# Changes to a minibinder against a DUF1327 domain-containing protein

The target was a DUF1327 domain-containing protein from Enterobacteriaceae.

Target sequence: MNLQALKQALKPKLNETKIDGFTVYIHRPSIKDASNCTTLEAVLVYCVKDENGKPIFALEDDNDLINVSEIDQVLANEIYIKVLALISTEDEVDSTEKK

Starting binder sequence: SLLTIAEFKEFKEDVIRFMLRKFRENGTSLDAFSDIVEEAREEFGEDIEPHEEIFAELFDRVYNYMKKKEAELEAEEANQ

Predicted starting complex, target first:
């Protein structure tokens, strides 16, 4: 078995989307990051990437990243809503009924 | 403000349970589906609005789930 190929296949899938004409890549959180994704700001930091899979946002001022607290609230909400859409599961109706 | 991921999951479950109950009470005709969707929008109003695309798909999934369960039950009864 090629473990390196499996590792790449198991990483969160990047999903291209557009925000105000700019292309960004959103994904479901990794297991490592999921416990940190408790706020809109954290979700933007952990679940939004550039085309190279690198973070775009940071929680505070950073030389290379955009401080998430400084972006337009409407645009931030739009990105967040798109990430929430990725987290929905197809079997949620069946699982909900069985509870 | 918007719901957290955990709150959003629970909210979707609440909407699903509401709709499943309404389908069990009122049947699964297209008229019942239309009425039940309107009832869900009235009951959960403001929290559905920011997520319209998600909920439009969710409503269809609940309806199709109920139609599937009805077909499965009819097939089981025919096999007795």
């Amino acid at each position: 078995m090629n473990l390196q190929a499996l590792k790449q296949a198991l990483k969160p899938k990047l999903n291209e989307t557009k925000i105000d004409g700019f292309t960004v890549y959103i994904h479901r959180p990794s297991i490592k990051d999921a416990s940190n994704c408790t706020t809109l700001e954290a979700v933007l930091v952990y679940c939004v990437k550039d085309e190279n899979g690198k973070p775009i946002f940071a929680l505070e001022d950073d030389n290379d990243l955009i401080n998430v607290s400084e972006i337009d609230q409407v645009l931030a909400n739009e990105i967040y809503i798109k990430v929430l859409a990725l987290i929905s599961t197809e079997d949620e109706v069946d699982s909900t009924e069985k509870k | 403000s918007l719901l957290t991921i955990a709150e959003f999951k629970e909210f979707k479950e609440d909407v699903i349970r509401f709709m499943l109950r309404k389908f069990r009470e009122n049947g699964t005709s297209l008229d019942a589906f239309s009425d039940i969707v309107e009832e869900a929008r009235e009951e959960f109003g403001e929290d559905i609005e920011p997520h319209e695309e998600i909920f439009a798909e969710l409503f269809d999934r609940v309806y199709n789930y109920m139609k599937k369960k009805e077909a499965e039950l009819e097939a089981e009864e025919a096999n007795q």

All structures and effects on binding described here were computational predictions, not measurements.

1. F8R was predicted to bind far worse than the starting design. Phe8, in the binder's first helix, had rested against target Leu84, and with arginine there the binder could not be placed reliably. A charged group was probably a poor partner for that hydrophobic surface, and Phe8 stayed.

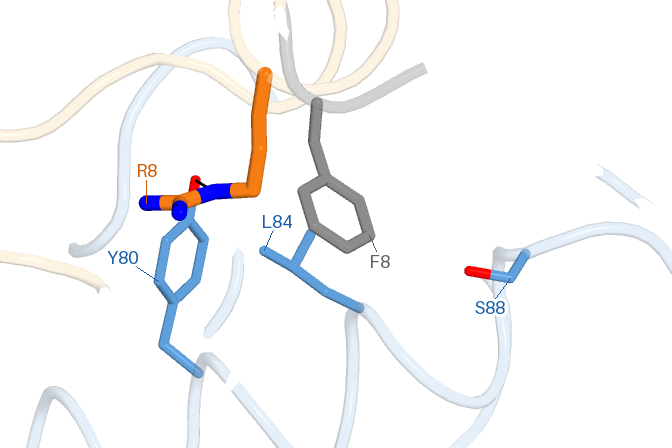
F8R near target Tyr80, Leu84 and Ser88, with the old side chain in gray, the new one in orange and target residues in blue. Each close-up shows one of several predicted models, with close polar atoms joined by dashes; the description keeps to bonds found in a majority of the models.

2. S34K was expected to leave affinity about the same and was not kept. Neither serine nor lysine at this second-helix position made lasting contact with the target.

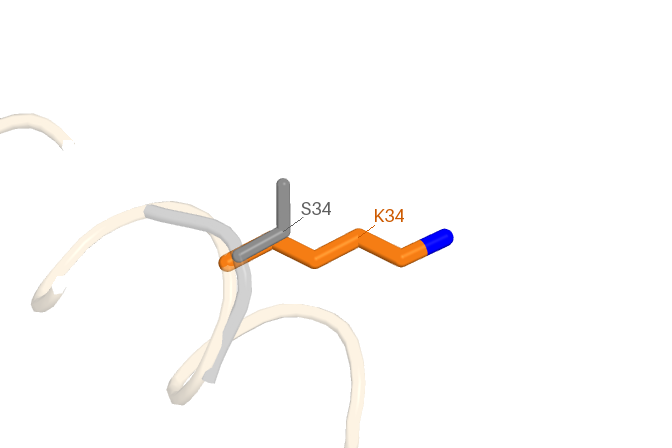
S34K, with no target residue close enough to draw.

3. K9L+I16V+P50L was predicted to bind worse and was dropped. In the binder's first helix, Lys9 had lacked a steady partner, while Ile16 had lain against target Glu92, Val93 and Thr96. Binder Pro50, in a loop, had only grazed target Ile81. The variant gave no dependable binding arrangement, and this round alone could not single out a cause.

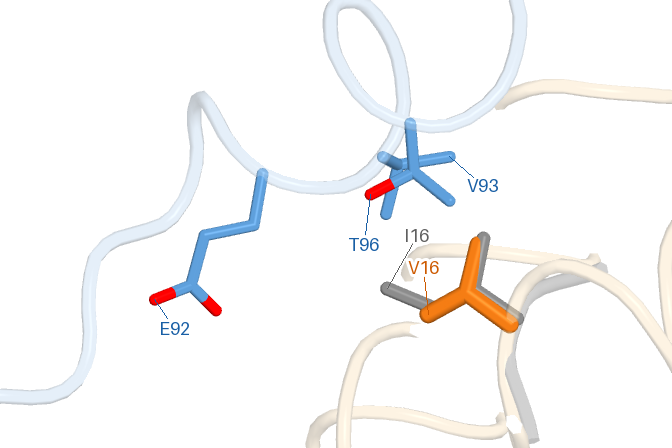
I16V beside target Glu92, Val93 and Thr96.

4. K9I+E74A was expected to enhance affinity and became the best design so far. Unlike the lysine it replaced, Ile9 settled against target Ile87, and binder His51 gained contact with target Ile81. Position 74, in the third helix, had no steady target contact before or after. The new hydrophobic pairing was the likelier explanation, although neither change was tried alone.

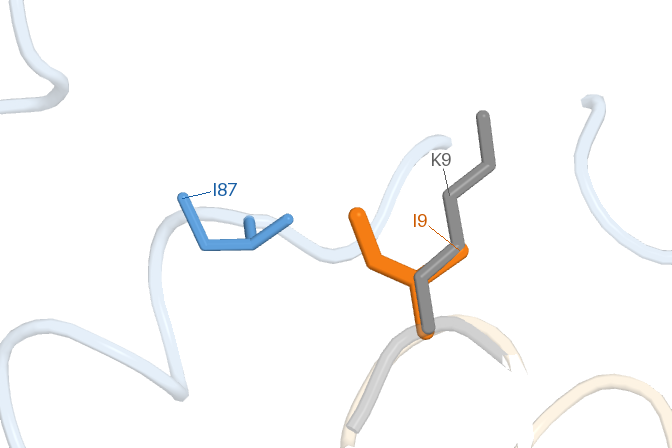
K9I beside target Ile87.

5. L2V+E13A was expected to be a much weaker binder than the round 4 design. Leu2, in the binder's opening loop, had covered target Asn77, Tyr80 and Ile81, whereas valine met Leu40 and Tyr80. First-helix Glu13 had touched target Thr96 and formed a salt bridge with Lys99, but alanine only brushed Thr96. Binder Ile5 also lost target Leu84. New contacts from binder Thr4 and Ile54 to target Thr38 and Leu84, respectively, apparently did not compensate.

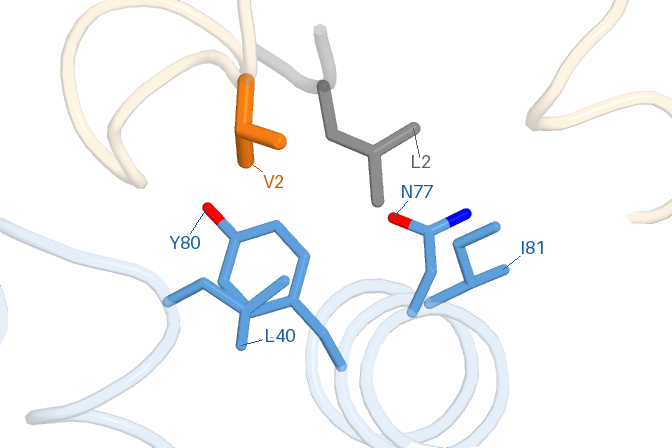
L2V among target Leu40, Asn77, Tyr80 and Ile81.

6. L2T+L3F was expected to reduce affinity. Binder Thr2 kept contact with target Tyr80 but lost Asn77 and Ile81, while Phe3 preserved the loop's backbone hydrogen bond to Tyr80. Again, binder Thr4 gained target Thr38 and binder Ile5 lost target Leu84. This suggested that a short, branched side chain at position 2 seated the loop differently, though neither round isolated it.

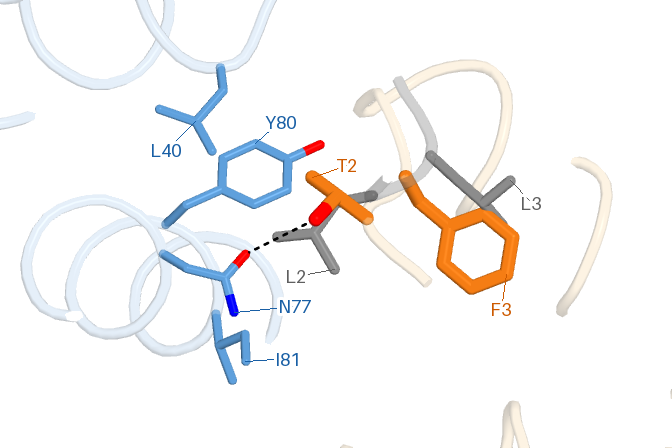
L2T+L3F near target Leu40, Asn77, Tyr80 and Ile81.

7. I16V, now alone, was predicted to bind worse. Valine, one carbon smaller, still reached target Val93 and Thr96 but no longer Glu92, and binder Tyr65 lost its hydrogen bond to target Asp94. Isoleucine seemed to fill this space better, which may also have mattered in round 3.

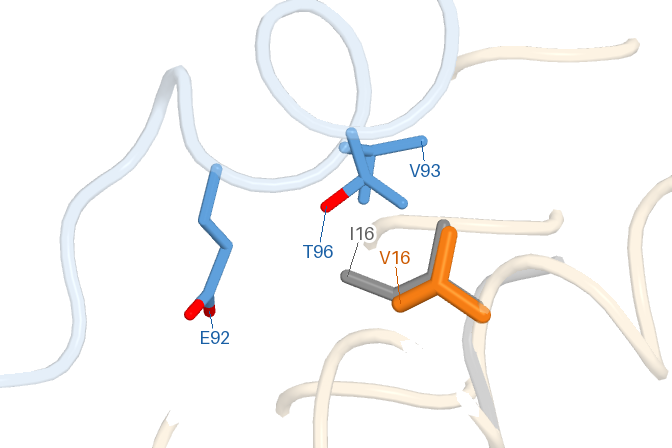
I16V with target Glu92, Val93 and Thr96.

8. E13V+R61L was expected to reduce affinity sharply. Binder Glu13 had formed a salt bridge with target Lys99, and Arg61, in the binder's third helix, with target Glu92. No reliable complex emerged for the variant, plausibly because nonpolar side chains could replace neither charge pair.

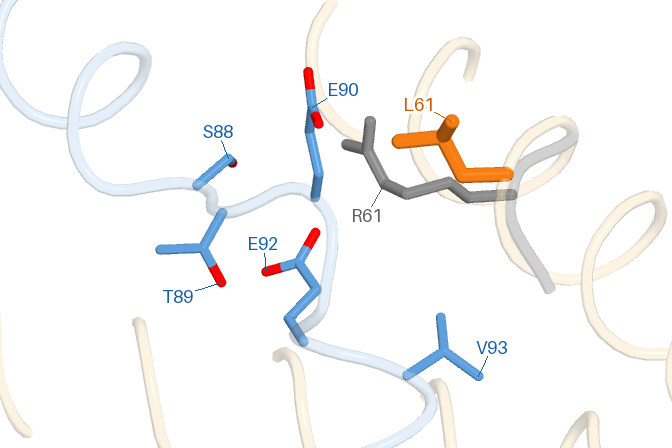
R61L laid onto the earlier design's pose, near target Ser88, Thr89, Glu90, Glu92 and Val93.

9. I5M was predicted to bind better than the round 4 design and replaced it as the best design so far. Ile5, early in the first helix, had touched target Leu84 and made a backbone hydrogen bond to Tyr80. Methionine kept both and also reached target Pro29, Val43 and Ile87. Its longer, flexible side chain probably fitted this hydrophobic patch more fully.

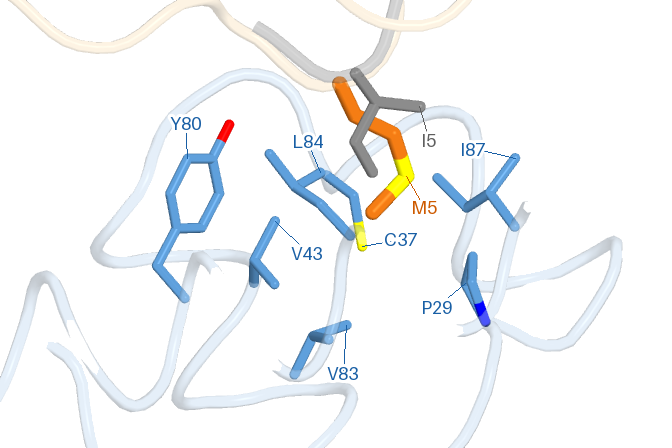
I5M among target Pro29, Cys37, Val43, Tyr80, Val83, Leu84 and Ile87.

10. R61L by itself was expected to give a weaker binder than the round 9 design. The salt bridge to target Glu92 disappeared, and leucine only skimmed Thr89, Glu92 and Val93. This acidic stretch of the target seemed to favor arginine's charge and reach.

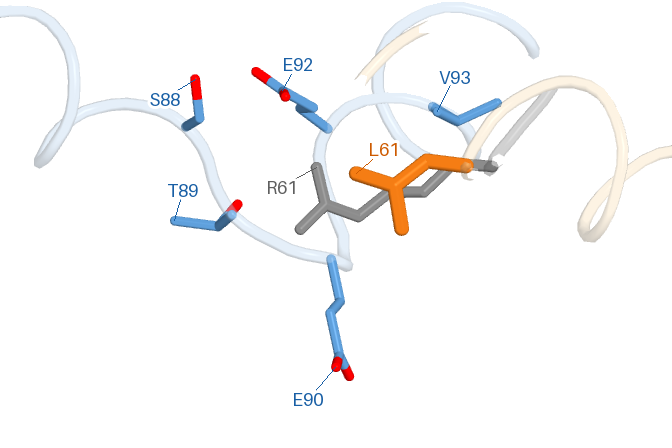
R61L beside target Ser88, Thr89, Glu90, Glu92 and Val93.

11. L2E+K12T+E13V was predicted to bind far worse. First-helix Lys12 had made a hydrogen bond to target Ser88 and a salt bridge to Glu92. The changes removed that lysine and the partner of target Lys99, and put a charge where binder Leu2 had met target Tyr80 and Ile81. The variant's placement was uncertain, and any of these could have contributed.

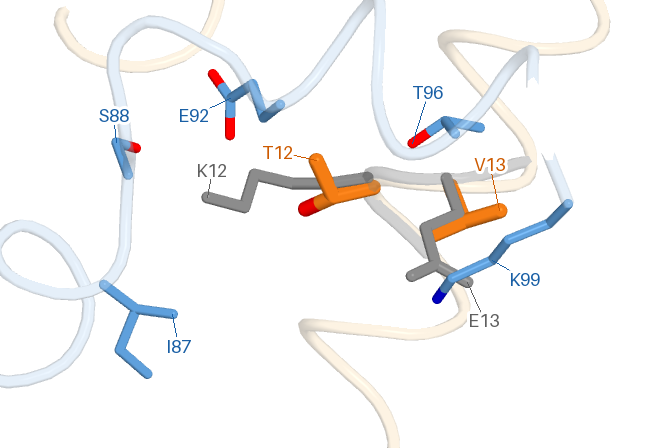
K12T+E13V laid onto the earlier design's pose, near target Ile87, Ser88, Glu92, Thr96 and Lys99.

12. With F8L+I9Q, a large drop in affinity was expected. Binder Phe8 and Ile9 had covered target Leu84 and Ile87, respectively, and the variant had no trustworthy fit. Shrinking one side chain while making its neighbor polar probably left that hydrophobic surface poorly matched.

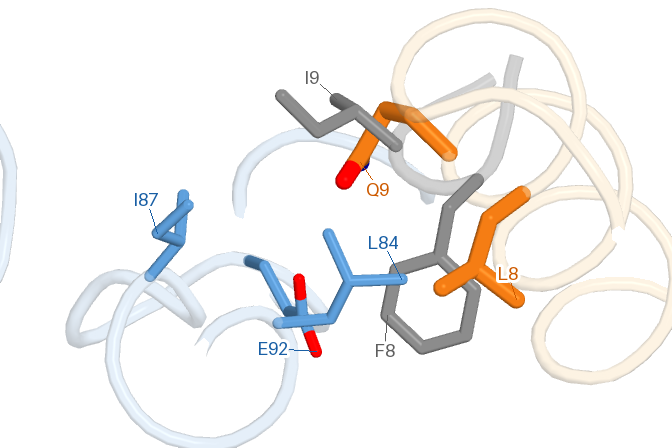
F8L+I9Q near target Leu84, Ile87 and Glu92.

13. M5I+F8D+P50Q was expected to be a far weaker binder. It undid round 9, put an acid at the position facing target Leu84, and replaced a proline that had lightly touched target Ile81. The complex could not be modelled with confidence. A penalty for charge at position 8 would agree with round 1, but was not isolated here.

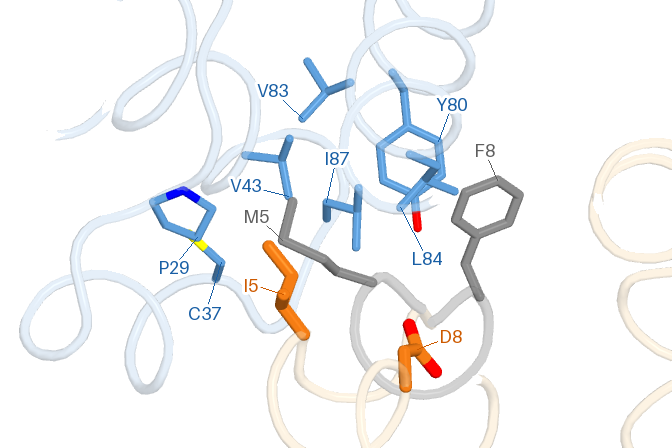
M5I+F8D among target Pro29, Cys37, Val43, Tyr80, Val83, Leu84 and Ile87.

14. S34K, this time on the round 9 design, was predicted to bind about as well and was not carried forward. As before, neither side chain engaged the target steadily.

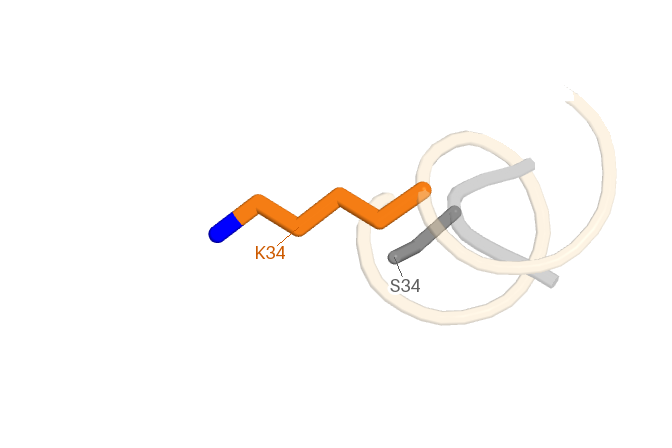
S34K, with no target residue near enough to show.

15. R17L+T28S+H51Y was expected to enhance affinity and became the best design so far. The binder's loop residue His51 had touched target Ile81, and the larger tyrosine ring spanned Ile81 and Leu84. First-helix Leu17 kept arginine's contact with target Thr96, while loop position 28 remained without a steady partner. Elsewhere, binder Ile54 gained target Leu84, and binder Arg61 leaned on target Thr89 and hydrogen-bonded to its backbone. Binder Tyr65 lost its hydrogen bonds to target Asp94 and Glu97. Fuller coverage of Leu84 may have helped, but the credit belonged to the changes together.

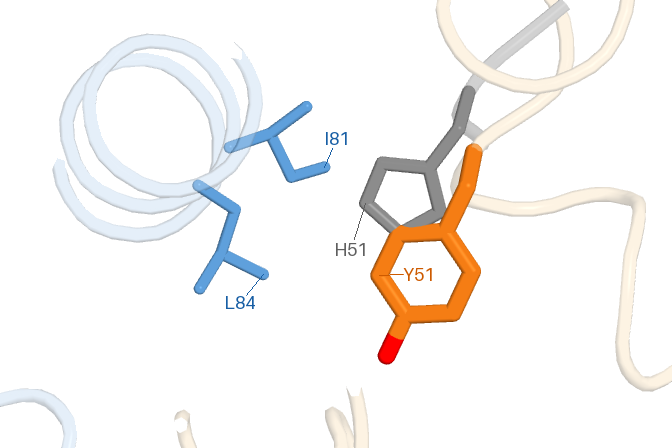
H51Y beside target Ile81 and Leu84.

16. K12H+L20I was predicted to bind far worse than the round 15 design. Binder Lys12 had engaged target Ser88 and Glu92, and Leu20, farther along the same helix, had lain against target Val93 and Glu97. No convincing placement was found. Histidine, shorter and mostly neutral, was unlikely to preserve the salt bridge, though isoleucine's different branching may also have hurt.

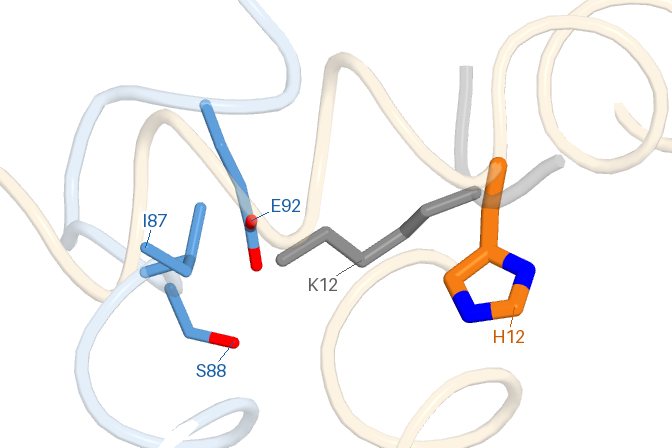
K12H laid onto the earlier design's pose, near target Ile87, Ser88 and Glu92.

17. K12H+L20I+A40V was also expected to be a much weaker binder. The binder shifted on the target, leaving His12 and Ile20 without steady partners, and second-helix position 40 had none before or after. Binder Glu13 lost target Thr96 and Lys99, and binder Ile16 lost target Val93. The changes shared with round 16 were the likely cause.

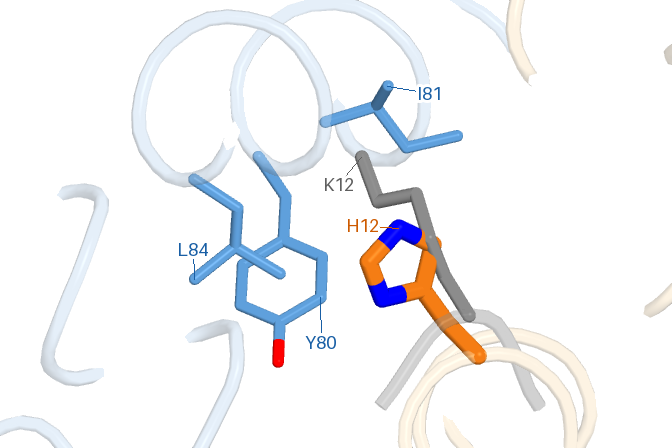
K12H with the old binder laid onto the new pose, near target Tyr80, Ile81 and Leu84.

The best design overall came from round 15. It carried I5M+K9I+R17L+T28S+H51Y+E74A and was predicted to bind far better than the start, with a confidently modelled interface.

Final binder sequence: SLLTMAEFIEFKEDVILFMLRKFRENGSSLDAFSDIVEEAREEFGEDIEPYEEIFAELFDRVYNYMKKKEAELAAEEANQ

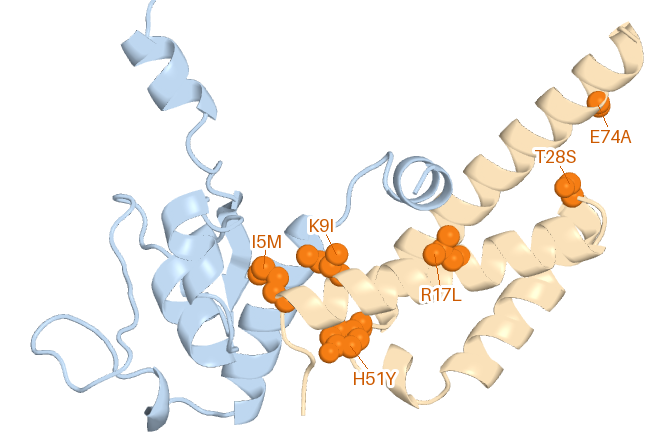
The final complex, with the target in pale blue, the binder in pale orange and side chains that differ from the start as orange spheres.

For this target, the predictions favored broad hydrophobic coverage of the helix bearing Tyr80, Ile81, Leu84 and Ile87. On the binder, that meant leucine at position 2, a long, flexible methionine at 5, aromatic rings at 8 and 51, and isoleucines at 9 and 54, with backbone hydrogen bonds from positions 3 and 5 to target Tyr80. Every predicted improvement added contact here, although only I5M was isolated.

Farther along the target, the predictions favored matched charges: binder Lys12 and Arg61 for target Glu92, and binder Glu13 for target Lys99. Beside them, binder Ile16, Leu20, Leu58, Val62 and Tyr65 supplied hydrophobic bulk around target Val93. The predictions argued against charge at binder position 8, a shorter side chain at 16 and loss of arginine at 61. From combined changes only, they also argued against shortening Leu2 or replacing Lys12 or Glu13.